Q: The target is a PqqD family protein from Hyphomicrobiales: MLDLSTMVKKSAAQVSCVLNEEVAVLNVERALYFGLQGVGAYVWDRLEEPRSVAEICDDVLANFDVPPDVCQRDVMGFLDSLSEAGLIETVRA

The starting nanobody, numbered sequentially, is: DVQLQASGGGSVQAGGSLRLSCVASQNISDFRSMGWYRQVPGSQRERVALIRPYITEYAGSVEGRFTISRDNAKNSIYLQMNNLKPEDSAVYYCRADGEGSYWGQGTQVTVSS

Backbone model:
């Protein structure tokens, strides 16, 4: 379970590319295909280096017109989805 | 009580396209996720596509050919199916997950070679 202080980054077990303003992500070990757009594509681009969940939420609030409680819920749900899919990993500080 | 009504199935030749629709009886922004599954007789339902906030997921067998989308104003999700193959023939079901899990009635897709 992720919390605001958890650090995450892209997993080594994925490849991604930009296609028609979406990010397409493949988990190479599971042969699963994912599409990311809007906030999802924005967050994904920022995960080359470890980021805390709190930092990600703050960046989304600064760059998108969303209510803070909706932002936190949807960003945390999104990161949980990426973690479940093996696309990101947690990093110890 | 949540009701999901799937439609848009039919018969098409290989290489053709179909668009499935699923209309919910309540605001779909309340669901954690929605998606499309398919089933051939004698097999388990296979997840085809899933849509959640900021992310979509597809089975490898449909990658690049199918697109799931959502229209909150119409309380609907869609599955655009292009370059259809005989292997895509199945009953397609929509599903929503929120406080509970809900299934629509199936819609038959038949792709002839």

All structures and binding effects here are computed by a model, not measured.

Q: The first step is Y to T at binder position 54, in CDR2, where tyrosine rests against the target's helical V39, G40, D74, V75 and F78. Does it improve predicted binding?

A: No, it makes it much worse, and no reliable pose emerges. Threonine is probably too short to cover that patch. The starting design remains the parent.

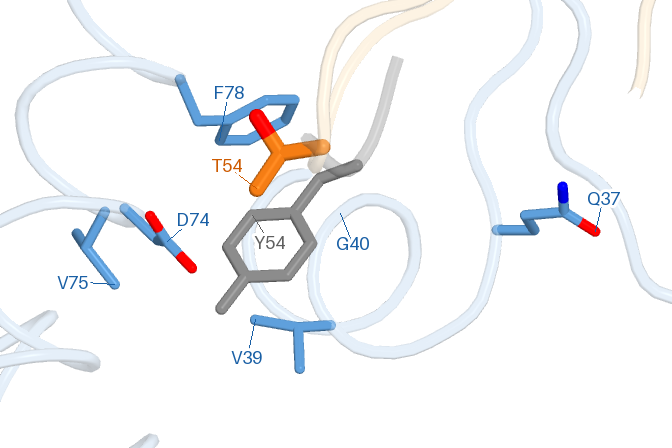
Y to T at position 54, overlaid on the parent's pose near V39, D74 and F78, with the old side chain gray, the new one orange and target residues blue. Here and below, any dashes link polar atoms that lie close in one sampled model; the description keeps to bonds found in a majority of the models.

Q: Next come Y to L at position 54 and I to L at position 55, where isoleucine touches target F34, L36 and F78. Is binding expected to be stronger than the parent's?

A: No, it weakens sharply, leaving the pose uncertain. Both leucines are hydrophobic, so shape may matter beyond oiliness.

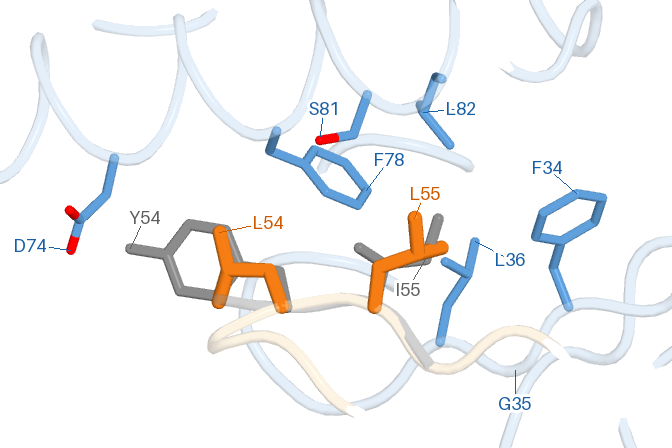
Leucines at positions 54 and 55, with target F34, L36 and F78.

Q: Binder R52 hydrogen-bonds to target S81 and forms a salt bridge with E84, while T56 bonds to the backbone of target G35. Do R to M at position 52 and T to Q at position 56 weaken or strengthen the modelled association?

A: They do neither, so the parent stays. M52 leans on S81, Q56 keeps only the backbone-to-backbone bond, and the binder's framework E63 loses contact with target Y33. The salt bridge seems dispensable in this combination.

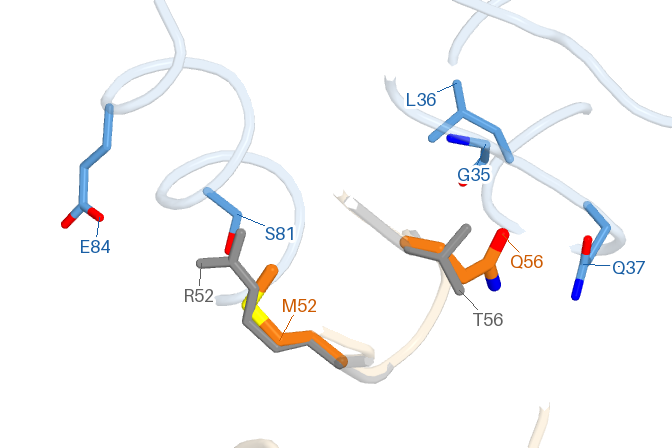
R to M at position 52 and T to Q at position 56, with target G35, S81 and E84.

Q: Do R to W at position 52 and E to D at position 57, where glutamate lies against target F34, improve predicted binding?

A: No, they make it worse. Without a dependable pose, I can only suggest that tryptophan crowds S81 or that aspartate falls short of F34.

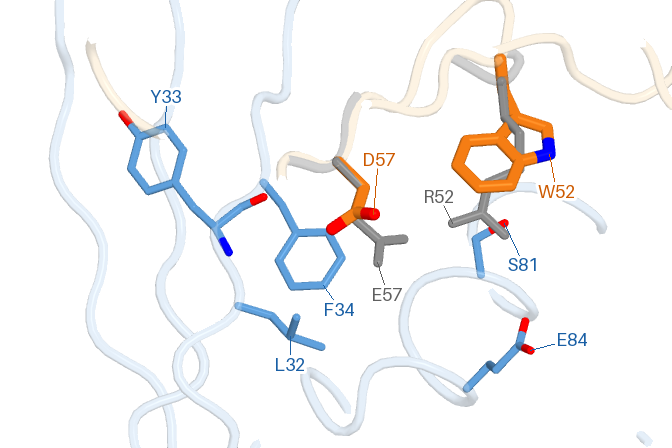
R to W at position 52 and E to D at position 57, overlaid on the parent's pose near target F34, S81 and E84.

Q: Do R to H at position 52, beside target E84, and Y to Q at position 54, on the helical patch, bring stronger computed binding?

A: No, it weakens greatly, with no settled pose. Flexible, polar glutamine plausibly makes a poor substitute for a ring against valines and phenylalanine, though histidine may contribute.

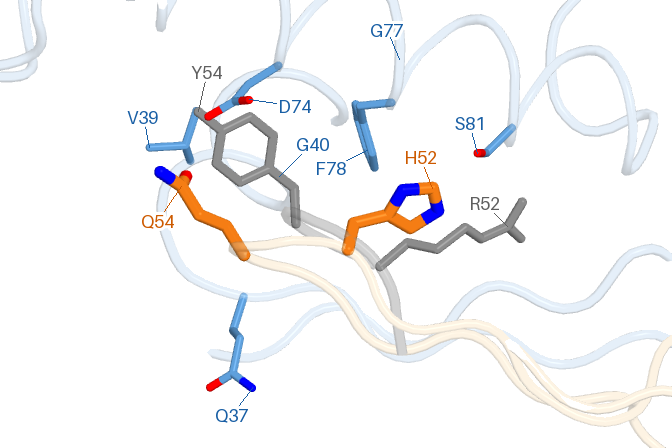
R to H at position 52 and Y to Q at position 54, with target V39, F78 and S81.

Q: Binder Y58 touches target Y33 and pairs with its backbone. Do Y to L at position 58 and Y to L at position 54 weaken or strengthen the predicted association?

A: They weaken it, and the pose is unresolved. Leucine can still make backbone bonds, so lost ring packing at either site is a likelier cause.

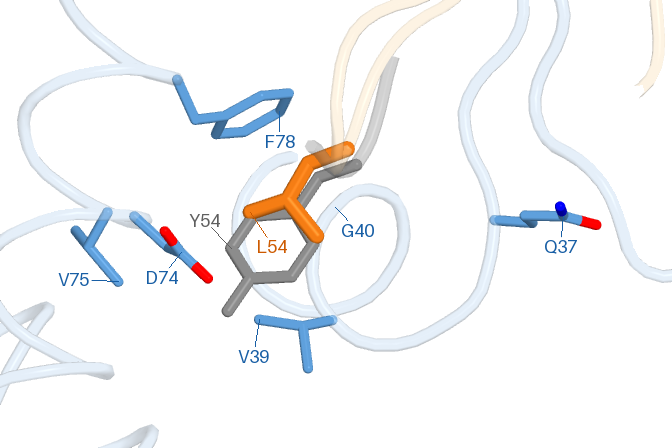
Y to L at position 54, with target V39, D74 and F78.

Q: Do R to H at position 52 and Y to R at position 58, the partners of target E84 and Y33, improve modelled binding?

A: No, they make it worse. No trustworthy pose shows why, and the edits' effects can't be separated.

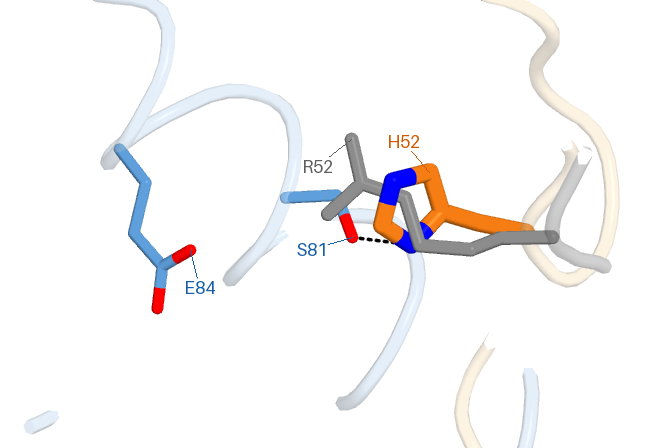
R to H at position 52, with target S81 and E84.

Q: Do R to N at position 52 and T to H at position 56, next to target S81 and G35 respectively, bring stronger predicted binding?

A: No, it drops steeply, without a credible pose. Methionine and glutamine were tolerated together here, so shorter asparagine or more rigid histidine may fit badly.

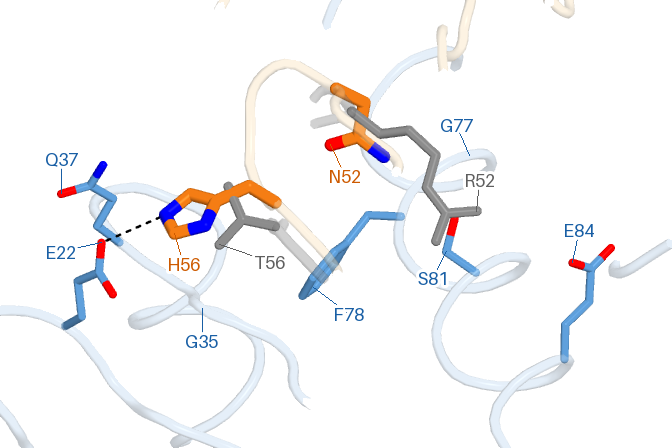
R to N at position 52 and T to H at position 56, with target G35, S81 and E84.

Q: Both Y54 and I55 touch target F78. Do Y to F at position 54 and I to L at position 55 weaken or strengthen the computed association?

A: They weaken it, leaving the pose in doubt. The ring survives, so the missing hydroxyl or leucine's different branching could be responsible.

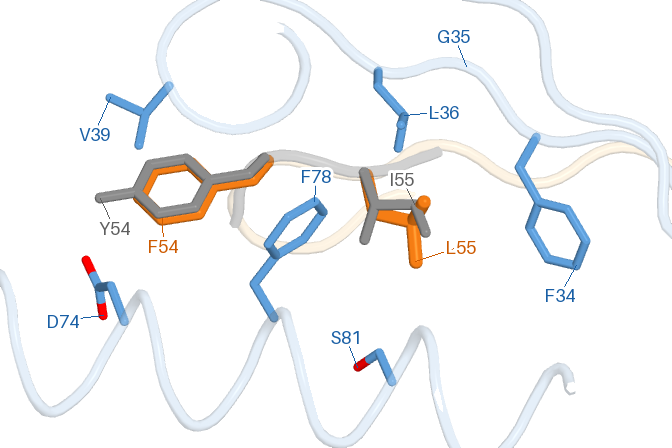
Y to F at position 54 and I to L at position 55, with target L36, V39 and F78.

Q: Do Y to W at position 54, on the helical patch, and E to M at position 57, against target F34, improve predicted binding?

A: Yes, and this becomes the parent. W54 covers the same patch and adds a backbone-to-backbone hydrogen bond with target Q37, which binder T56 now bonds to as well. M57 still touches F34. A broader ring and an uncharged neighbour for F34 could both help.

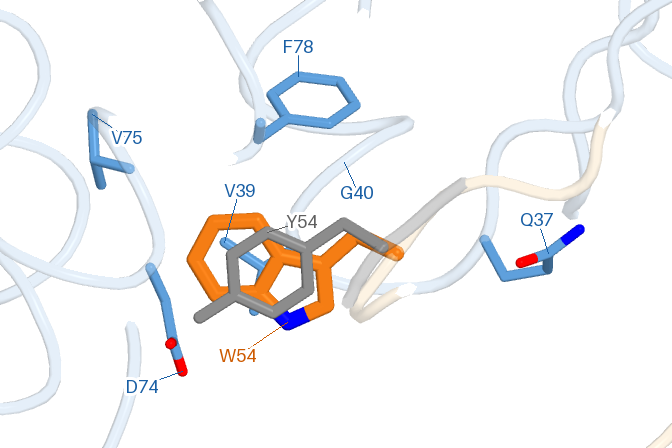
Y to W at position 54, with target Q37, V39, D74 and F78.

Q: In this parent, P53 only grazes target F78. Does P to L at position 53 bring stronger modelled binding?

A: Yes, much stronger, and the edit is carried forward. L53 rests on target D74, and binder R32 in CDR1 gains a salt bridge with target E84. Replacing rigid proline may let the loop settle better while adding reach.

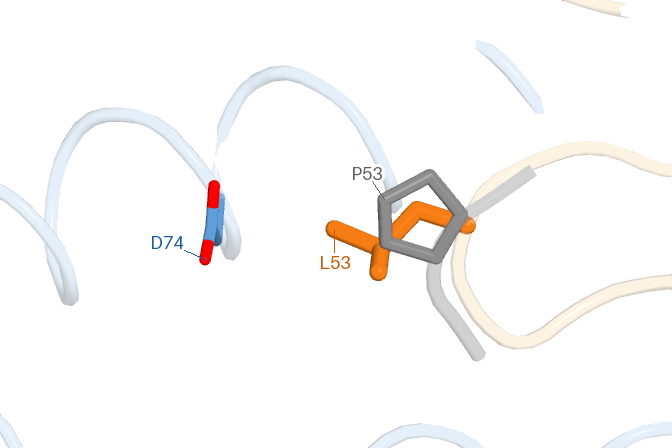
P to L at position 53, with target D74.

Q: R52 still pairs with target E84, and Y58 with target Y33. Do R to Y at position 52 and Y to K at position 58 weaken or strengthen the predicted association?

A: They weaken it severely, and no convincing pose remains. Losing the charge pair and the ring contact together may be too costly.

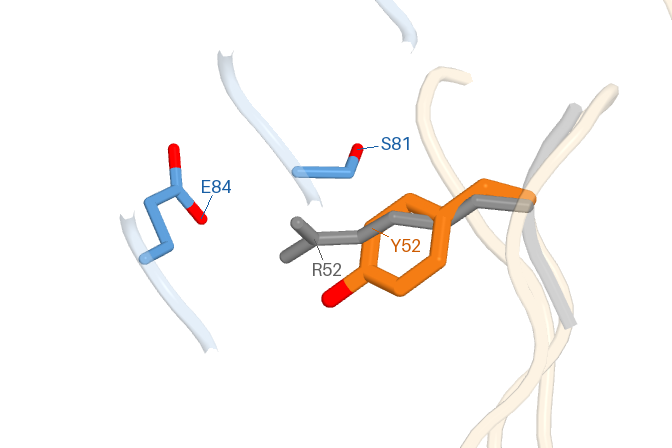
R to Y at position 52, overlaid on the parent's pose near target S81 and E84.

Q: I55 now touches target F34 and L36, while A59 has no steady contact. Do I to F at position 55 and A to I at position 59 improve computed binding?

A: Yes, greatly, giving a new parent. F55 keeps both contacts, reaches target F78, S81, L82 and A85, and bonds to Q37 through its backbone. I59 just brushes target L32. The ring seems to fill a hydrophobic space between strand and helix, although neither edit is tested alone.

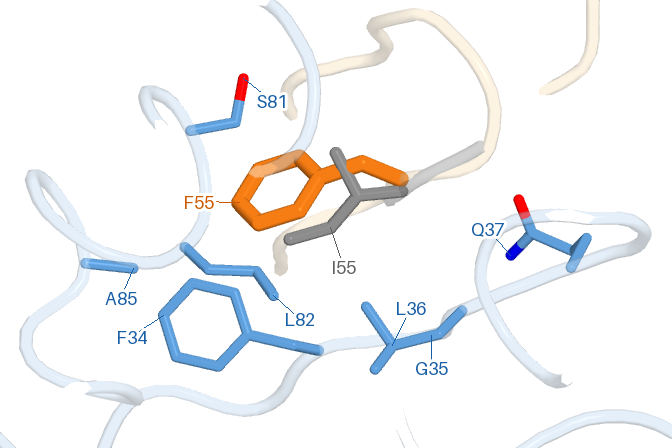
I to F at position 55, with target F34, L36, L82 and A85.

Q: W54 covers the helical patch and F55 spans strand and helix. Do W to L at position 54 and F to L at position 55 bring stronger predicted binding?

A: No, it falls sharply, with no reliable pose. Two leucines probably leave too much of that surface uncovered.

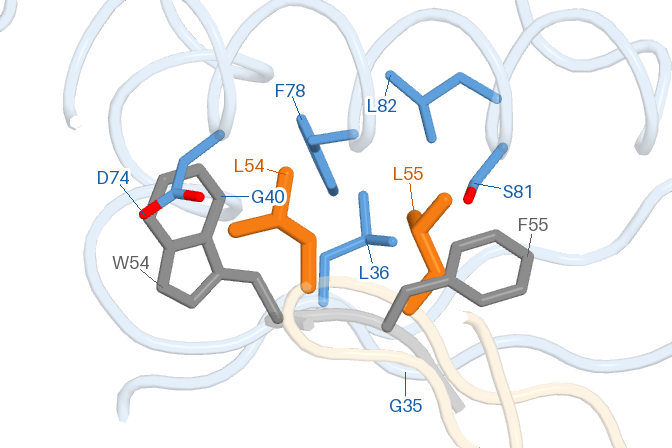
Leucines at positions 54 and 55, overlaid on the parent's pose near target L36, F78 and L82.

Q: Do R to L at position 52, by target S81 and E84, and F to R at position 55, among target L36, F78 and L82, weaken or strengthen the modelled association?

A: They weaken it heavily, and the pose is unclear. Burying a charge among hydrophobic residues is a likely cost, and leucine cannot form the salt bridge.

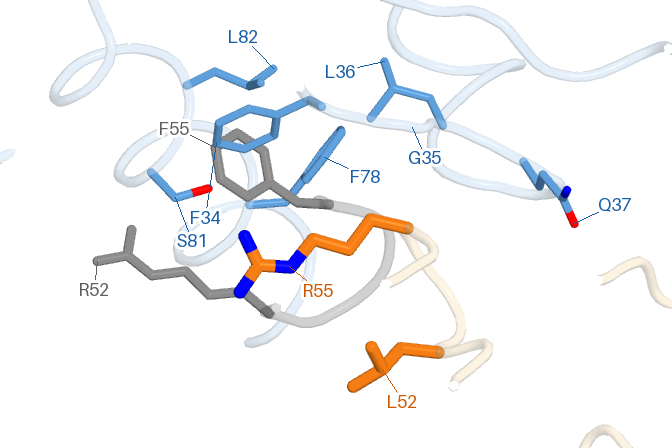
R to L at position 52 and F to R at position 55, with target L36, F78 and S81.

Q: Do W to L at position 54, on the helical patch, and I to A at position 59, at the edge of target L32, improve predicted binding?

A: No, they make it far worse, with no firm pose. Earlier parents had A59, and every leucine variant at 54 has lost ground, so I suspect the missing ring.

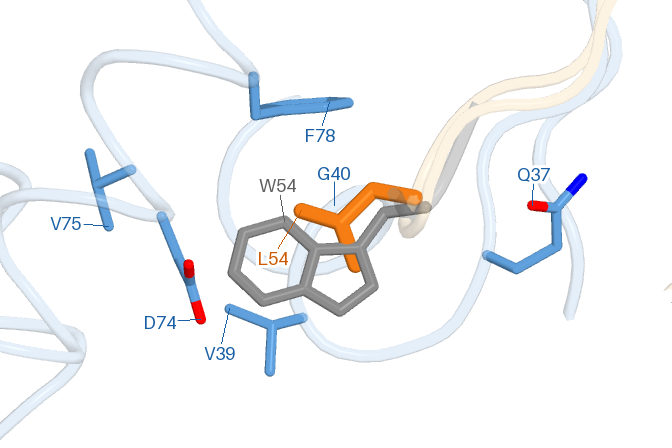
W to L at position 54, overlaid on the parent's pose near target V39, D74 and F78.

Q: Do R to K at position 32, which pairs with target E84, and W to F at position 54, which covers target V39 and F78, bring stronger computed binding?

A: No, it weakens greatly and the pose is uncertain. Charge and aromaticity survive, so arginine's geometry or tryptophan's breadth may matter.

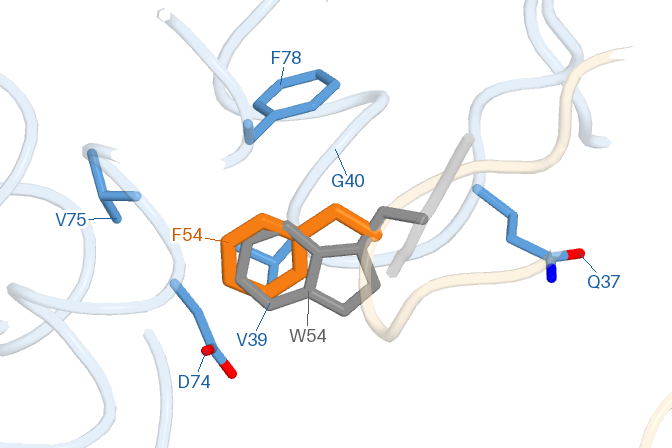
W to F at position 54, with target V39, D74 and F78.

Q: Which design is best overall?

A: The one carrying L53, W54, F55, M57 and I59, predicted to bind far better than the start, with a confidently modelled interface: DVQLQASGGGSVQAGGSLRLSCVASQNISDFRSMGWYRQVPGSQRERVALIRLWFTMYIGSVEGRFTISRDNAKNSIYLQMNNLKPEDSAVYYCRADGEGSYWGQGTQVTVSS

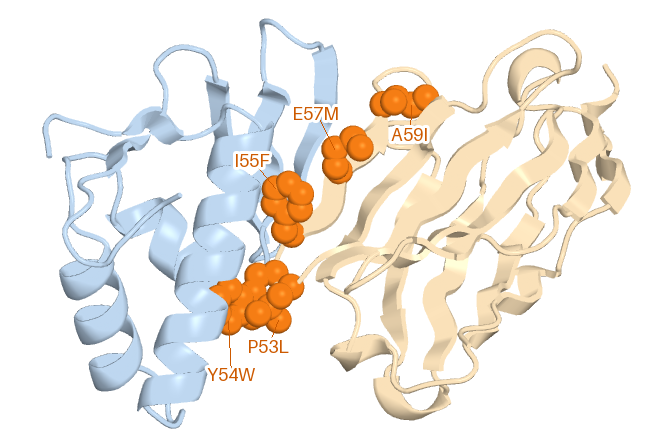
The final complex, with the target pale blue, the binder pale orange and side chains that differ from the start as orange spheres.

Q: What does this target want from a binder?

A: The predictions favor an interface carried by CDR2, with tryptophan at 54 over target V39, G40, D74 and F78, and phenylalanine at 55 between the target's strand and helix. Leucine at 53 against target D74 is the one gain traced to a single edit. Binder T56 and Y58 pair with the backbone of target G35 and Y33, with hydrophobic M57 between them touching L32 and F34. Arginines at 32 and 52 meet target E84, though an early variant tolerates methionine at 52.

The predictions disfavor side chains smaller than tyrosine at 54, leucine or arginine at 55, rings at 52, and replacing Y58. Apart from threonine at 54, those warnings rest on paired edits, and all come without a reliable pose.